Researcher: The binder covers a surface of a bacterial YcfA-like protein made of strands, nearby loops and a helical face bearing lysines. It is a helical minibinder of 90 residues.

The target sequence is: MPKTPRLTAKEVIKQLKQSGFIEVSQTGSHLKLFNPETKRTAIVPIHQGKMIPIGTLKSIEKQSGISFK

The starting binder is: PLSVEDQMRELLEALLRGEASPITTADRLMDIGEDVPYREARIALRYLNRFARMARARRRRGDREASELLLGVRVARNYAIIVLEEEEDQ

Backbone model:
């Protein structure tokens, strides 16, 4: 059975937006998203051509409160 | 290539000298944190705690960028903690 899925930054951002996050800024290689309902901030690294490492995805789950699929 | 400790030390010195901004520092800390190997994770946490103390002190003094630094530090700390936990689970 699959554990944590392997996702690109684009896929993570899509799921964050579906959960109510909006893009608010980007500094360097990091995109900041904010959910105005929950007041949570999530930071997604944008490193072209790479899947998000599992540890990074887990960090984004903690930041956002979202469980990624 | 520089070790995590060398990278953190150089970044801290640049921040203290005013050669790096809190925002640039936050971005670099998150980049460093994303690649921290297990054997350097504890050292990274030591430096990140020092960055956190500095960010909180700057925030108390009204530095508007301090919250961005603190956020970057928290994100980088999460990476290091996850690295330590994943290795213990293997």
């Amino acid at each position: 059975m699959p554990k944590t899925p392997r996702l690109t930054a684009k896929e993570v951002i899509k799921q964050l937006k579906q959960s109510g996050f909006i893009e608010v800024s980007q500094t360097g290689s990091h995109l900041k998203l904010f959910n105005p309902e929950t007041k949570r901030t999530a930071i997604v690294p944008i490193h072209q051509g790479k899947m998000i490492p599992i540890g990074t995805l887990k960090s984004i789950e903690k930041q956002s409160g979202i469980s990624f699929k | 290539p520089l070790s995590v400790e060398d990278q953190m030390r150089e970044l801290l010195e640049a921040l203290l000298r005013g050669e790096a901004s809190p925002i640039t520092t936050a971005d670099r800390l998150m980049d460093i944190g994303e690649d921290v190997p297990y054997r350097e994770a504890r050292i990274a946490l030591r430096y990140l705690n020092r960055f956190a103390r500095m960010a909180r002190a700057r925030r108390r003094r009204g530095d508007r960028e301090a919250s961005e630094l603190l956020l970057g530090v928290r994100v980088a700390r999460n990476y290091a903690i996850i690295v330590l936990e994943e290795e213990e689970d293997q």

How do they meet?

Modeller: All structures and outcomes here are computed, not measured. On binder helix 2, Asp27 and Glu34 hydrogen-bond to target His30, while Met30 lies against target His30 and Ile43. Binder helix 4 runs from the strands to the helical face, with a salt bridge at each end: Glu68 to target Lys32, and Glu86 to target Lys58. Each trial mutates the best binder so far, called the reference.

Researcher: True or false: the Glu34His, Glu68Trp, Val75Trp, Glu86Gln variant is predicted to bind less tightly than the starting design.

Modeller: True, predicted binding is weaker. Both salt-bridging glutamates go, as does the one that hydrogen-bonds to target His30 and His47, and a bulky ring replaces the valine against target Ile43. Lost charge pairing and crowding are plausible causes, but the variant cannot be placed reliably.

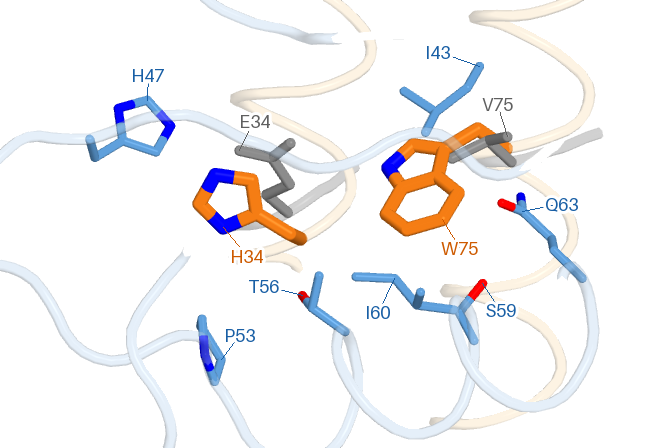
Val75Trp and Glu34His near target Ile43, His47 and Gln63, with old side chains gray, new ones orange and target residues blue. The close-ups each come from a single predicted structure, whose polar contacts are dashed; the discussion ignores those that don't recur across predictions.

Researcher: Judge Met30Lys, Glu34Gln, Tyr79Trp and Glu86Asp together: does modelled binding drop?

Modeller: Yes, it drops, and the binder's position becomes uncertain. Lysine may sit poorly against the nonpolar target Ile43, and the shorter aspartate may not reach target Lys58. Tryptophan also needs more room than the tyrosine resting on target Thr56 and Ser59.

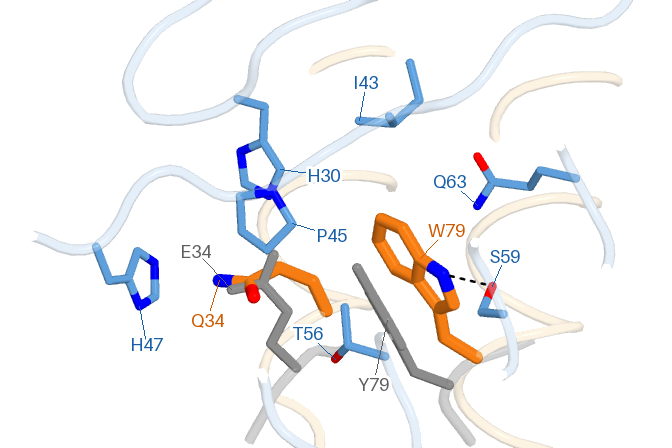
Tyr79Trp and Glu34Gln near target His30, His47, Thr56 and Ser59.

Researcher: Do Asp27Leu, Met30Gln and Asp31Leu weaken or strengthen the predicted grip?

Modeller: They weaken it. Binder Asp27 hydrogen-bonds to target His30 and the backbone of target Ser29, which a leucine side chain cannot do. Glutamine makes the methionine site more polar, while binder Asp31 only grazes the target to begin with. Without a dependable structure, these reasons remain inferences.

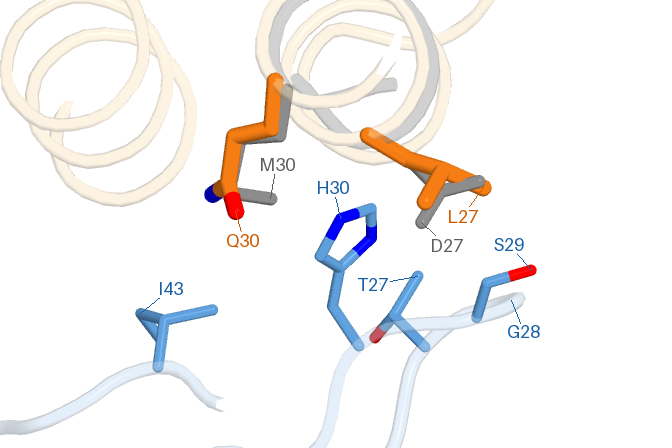
Asp27Leu and Met30Gln, overlaid on the reference pose, near target Thr27, Ser29, His30 and Ile43.

Researcher: True or false: Asp27Thr, Met30Ser, Asp31Leu and Glu68Asp give looser computed binding.

Modeller: True, it is looser, with no clear docking arrangement. Serine probably leaves a gap where methionine meets target His30 and Ile43. Threonine removes a carboxylate partner of that histidine, and aspartate shortens the reach toward target Lys32.

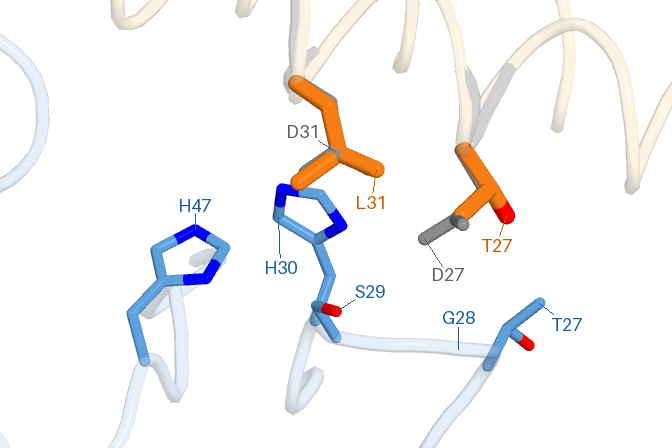
Asp27Thr and Asp31Leu, overlaid on the reference pose, near target Thr27, Ser29, His30 and His47.

Researcher: Judge Leu2Arg, Met30Gly, Leu71Met and Ile82Glu: does predicted binding fall?

Modeller: Yes, it falls, so the starting design remains the reference. Binder Met30 and Leu71 both touch target Ile43, and glycine removes one of those side chains altogether. Binder Ile82 lies along target Lys58 and Ser59, where glutamate may pack less well despite its complementary charge. Binder Leu2 has no lasting contact, and the new contacts are unresolved.

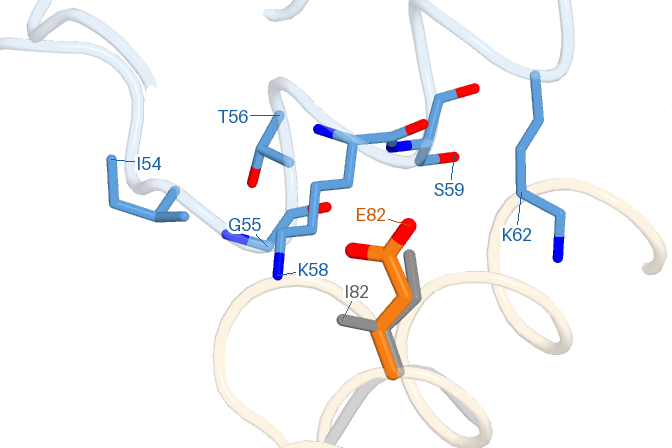
Ile82Glu, overlaid on the reference pose, near target Lys58, Ser59 and Lys62.

Researcher: Do Leu12Ala, Arg58Ala and Asn78Leu weaken or strengthen the modelled grip?

Modeller: They strengthen it greatly, and all three enter the reference. Binder Asn78 only brushes target Ser59 and Lys62, whereas Leu78 settles against target Lys62 and Gln63. Binder Ile82 gains contact with that lysine too. Lysine and glutamine have hydrocarbon stems beneath their polar tips, which a leucine can cover. The other two sites make no steady contact, so Leu78 is the likeliest contributor, though it is not tested alone.

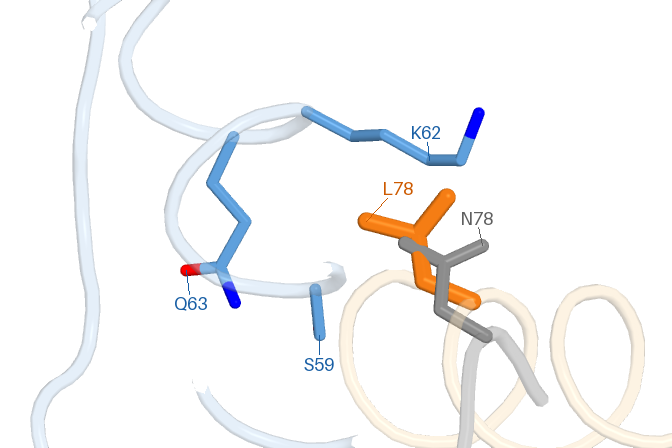
Asn78Leu beside target Ser59, Lys62 and Gln63.

Researcher: True or false: adding Ala52Glu, Ile81Asn and Asp89Asn is expected to loosen binding.

Modeller: False; predicted binding is tighter, and this becomes the reference. None of these positions holds a target contact before or after, so the contacts do not explain the gain.

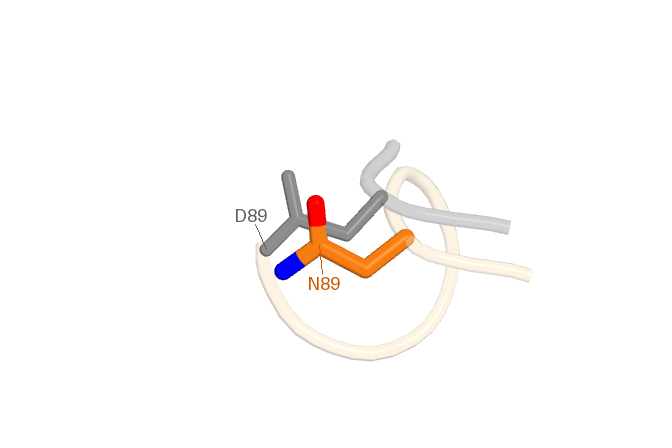
Asp89Asn, with no target residue close enough to draw.

Researcher: Judge Glu68Lys, Leu71Val, Tyr79Ser and Glu85Asp: does computed binding drop?

Modeller: Yes, sharply, and no trustworthy complex emerges. Lysine would face target Lys32, probably turning a salt bridge into repulsion. Valine shortens a side chain that now touches target Lys32, Thr41 and Ile43, and serine removes the ring covering target Thr56 and Ser59. Binder Glu85 has only a glancing contact with target Lys62 to lose.

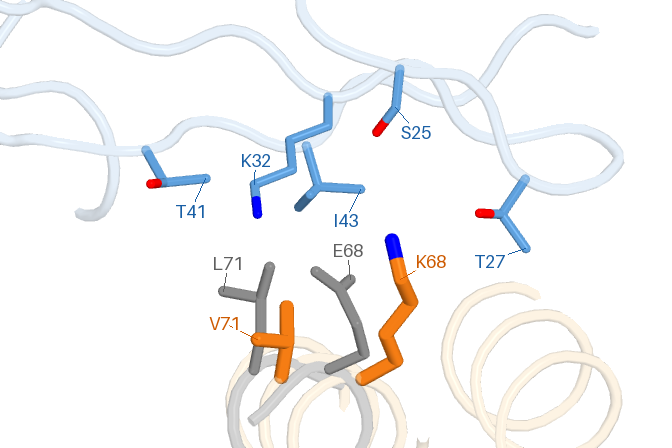
Leu71Val and Glu68Lys near target Lys32, Thr41 and Ile43.

Researcher: Do Ala12Arg, Val83Ala and Asn89Asp weaken or strengthen the predicted grip?

Modeller: Neither, it is essentially unchanged, and the reference stays. Old and new residues alike make no consistent contact with the target.

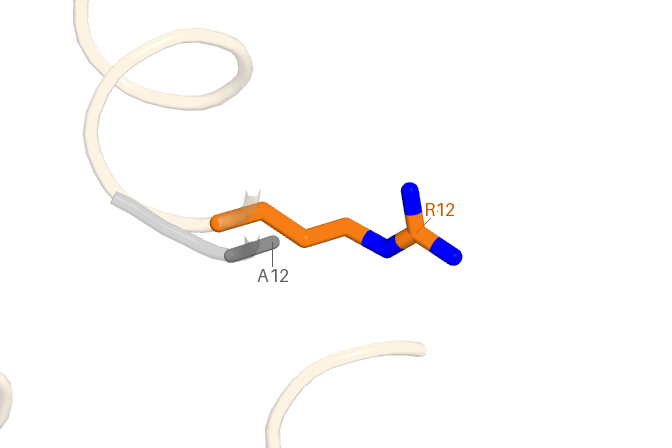
Ala12Arg, with no target residue near enough to show.

Researcher: True or false: the Pro1Ser, Thr24Arg, Leu78Asn variant is modelled to bind less tightly.

Modeller: True, far less tightly. Binder Leu78 rests on target Lys62 and Gln63, but asparagine only skims them and target Ser59. The other two sites do not engage the target in either form, which supports the inference that nonpolar packing at binder position 78 matters.

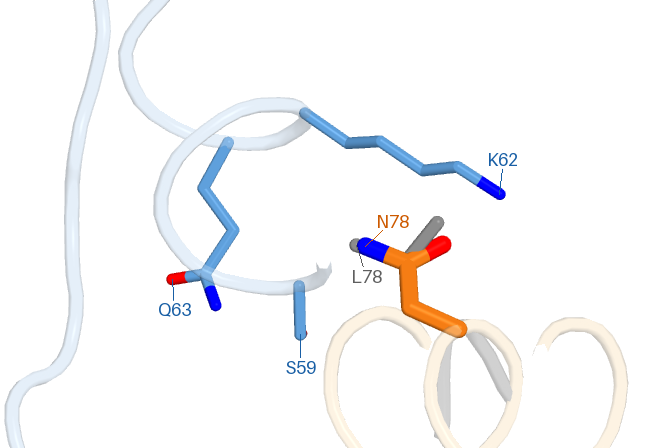
Leu78Asn beside target Ser59, Lys62 and Gln63.

Researcher: Judge Met30Tyr, Glu34Leu and Val75Trp: does predicted binding decline?

Modeller: Yes, steeply. Leucine cannot keep the glutamate's hydrogen bonds to target His30 and His47, and two large rings replace residues that share target Ile43, possibly crowding it. The variant's placement is too doubtful to separate these effects.

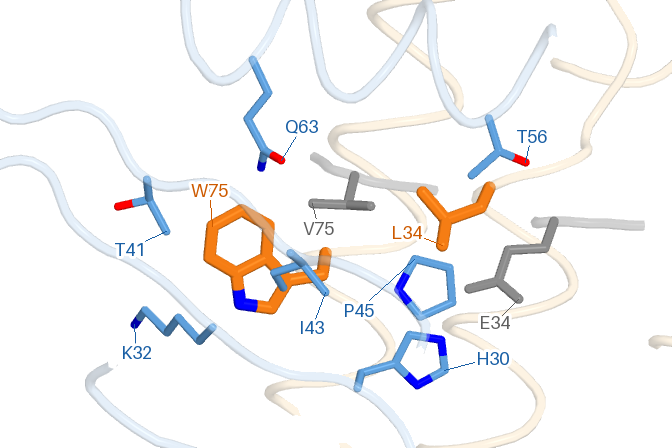
Val75Trp and Glu34Leu near target His30, Ile43, Pro45 and Gln63.

Researcher: Do Ala58Arg, Leu78Asn and Ile82Leu weaken or strengthen the computed grip?

Modeller: They weaken it greatly. Asparagine still meets target Lys62 but lacks leucine's contact with target Gln63. Binder Leu82 keeps target Lys58 and Ser59 but lets go of Lys62. Thinner coverage of the helical face is the likely cause, since binder position 58 stays out of the interface.

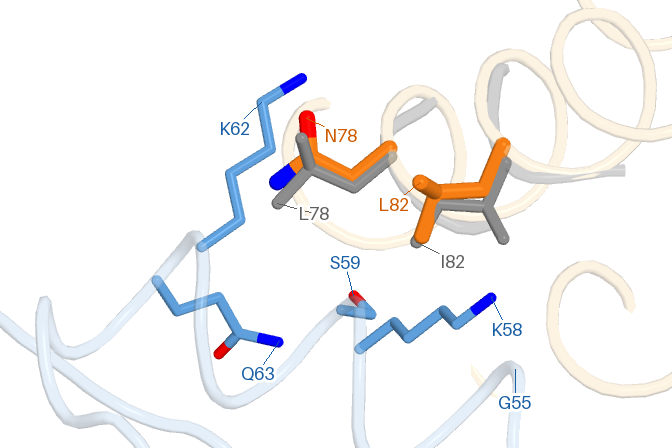
Ile82Leu and Leu78Asn near target Lys58, Ser59, Lys62 and Gln63.

Researcher: True or false: Asp27Thr, Met30Leu, Ile82Met and Glu86Gln lower the predicted affinity.

Modeller: True, by a large margin, leaving the binding geometry unclear. The mutations remove the carboxylates paired with target His30 and Lys58. Leucine and methionine remain nonpolar, but their shapes may fit less well against target Ile43 and the helical face, respectively.

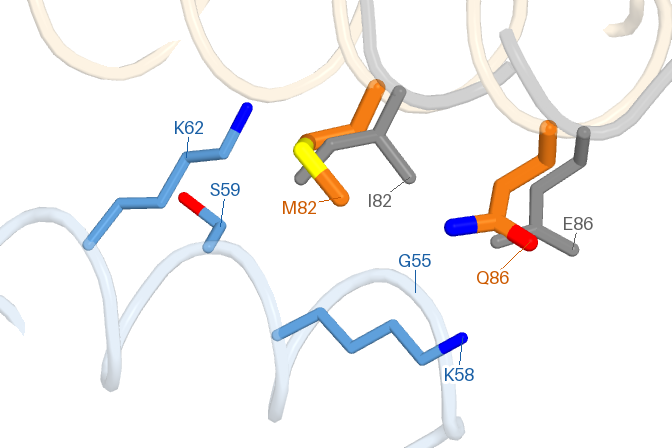
Ile82Met and Glu86Gln near target Gly55, Lys58, Ser59 and Lys62.

Researcher: Judge Ala12Glu, Met30Phe, Pro37Gly and Ala58Arg: does modelled binding drop?

Modeller: No, it climbs, and all four pass into the reference. Of these, only binder Phe30 touches the target steadily, meeting His30 and Ile43 as methionine does. A flat, rigid ring may fit those side chains better, although the mutations are not separated. The gain comes even though binder Val75 loses contact with target Ile43.

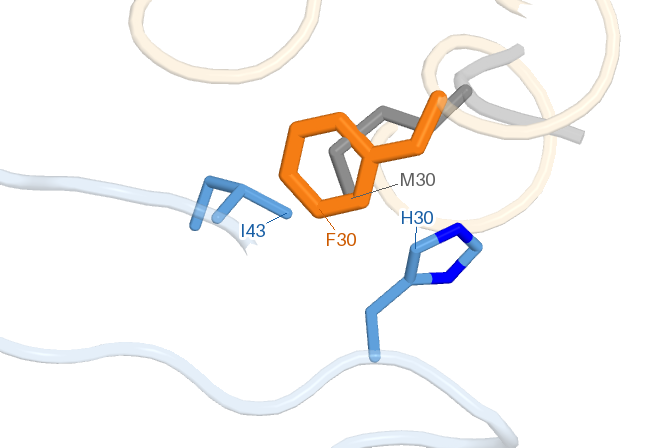
Met30Phe beside target His30 and Ile43.

Researcher: Do Asp27His, Phe30Trp and Tyr79His weaken or strengthen the expected grip?

Modeller: They weaken it severely. Binder His27 still touches target Thr27 but loses the hydrogen bond to target His30, which binder Asp31 picks up. Tryptophan keeps phenylalanine's partners, while binder His79 scarcely reaches target Gly55, Thr56 and Ser59. Losing the tyrosine's packing and rearranging the hydrogen bonds may both contribute.

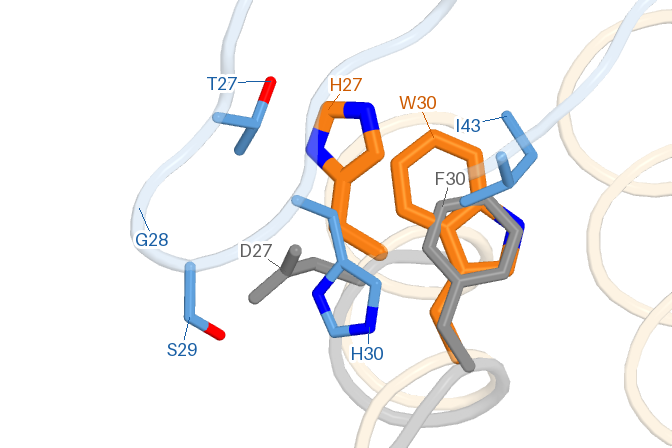
Asp27His and Phe30Trp near target Thr27, Ser29, His30 and Ile43.

Researcher: True or false: Phe30Met, Tyr38Gly and Ile43Val, all in the binder, loosen predicted binding.

Modeller: True, they loosen it. Methionine keeps contact with target His30 and Ile43, and the other two sites have none to speak of. Binder Leu71 and Val75 regain target Lys32 and Ile43, respectively, but binder Leu78 slips off target Lys62. This fits a preference for phenylalanine, though glycine might also destabilize binder helix 3.

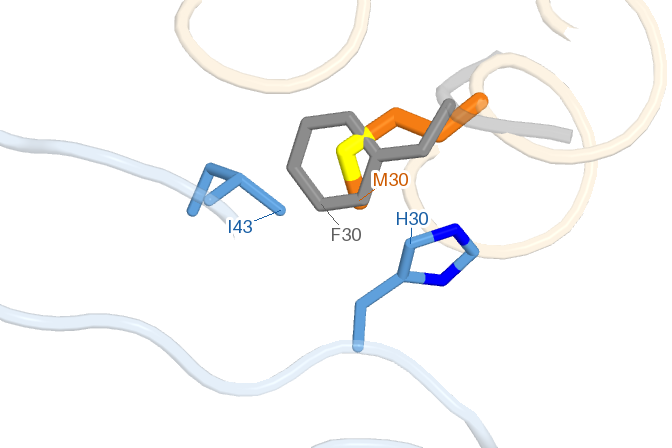
Phe30Met beside target His30 and Ile43.

Researcher: Judge Phe30Asp, Glu34Gln and Glu68Ile: does computed binding fall?

Modeller: Yes, a long way, with no credible placement. Aspartate would put a charge where the ring covers target His30 and Ile43, and isoleucine cannot form the salt bridge to target Lys32. Glutamine also neutralizes the acid beside target His30 and Pro45. Any of these could be costly.

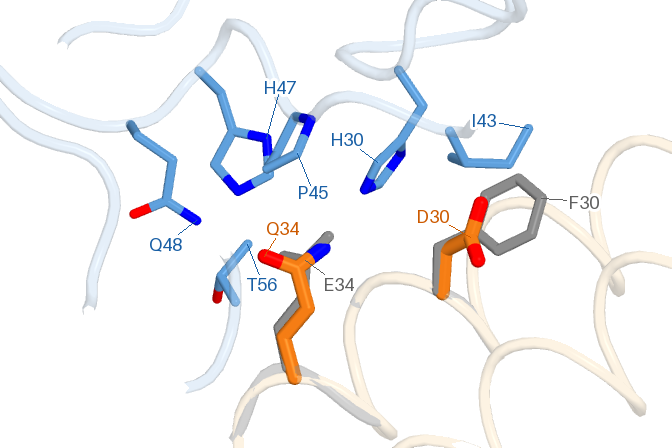
Glu34Gln and Phe30Asp, overlaid on the reference pose, near target His30, Ile43, Pro45 and His47.

Researcher: Which design comes out best overall?

Modeller: The current reference, which is predicted to bind far better than the start. It carries Leu12Glu, Met30Phe, Pro37Gly, Ala52Glu, Asn78Leu, Ile81Asn and Asp89Asn, with binder position 58 back to arginine.

Its sequence is: PLSVEDQMRELEEALLRGEASPITTADRLFDIGEDVGYREARIALRYLNRFERMARARRRRGDREASELLLGVRVARLYANIVLEEEENQ

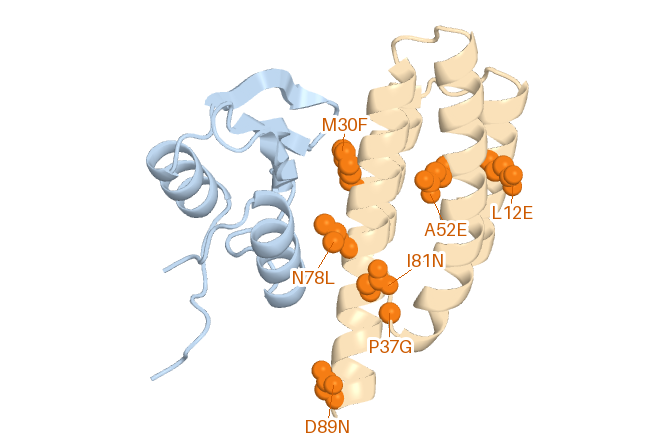
The final complex, with the target pale blue, the binder pale orange and side chains that differ from the start as orange spheres.

Researcher: What does this target want from a binder?

Modeller: The predictions favor nonpolar packing flanked by acids. On binder helix 4, that means Leu78 against target Lys62 and Gln63, Ile82 along target Lys58, Ser59 and Lys62, and the ring of Tyr79 over target Thr56 and Ser59. Binder Leu71 and Val75 add packing on target Thr41 and Gln63, while binder Glu68 and Glu86 pair with target Lys32 and Lys58. On binder helix 2, they favor Phe30 against target His30 and Ile43, with Asp27 and Glu34 hydrogen-bonding to that histidine.

They disfavor variants that remove those acids, return binder position 78 to asparagine, shrink Tyr79, put tryptophan at 75, or make position 30 small or polar. Because every trial combines mutations, each of these preferences is an inference.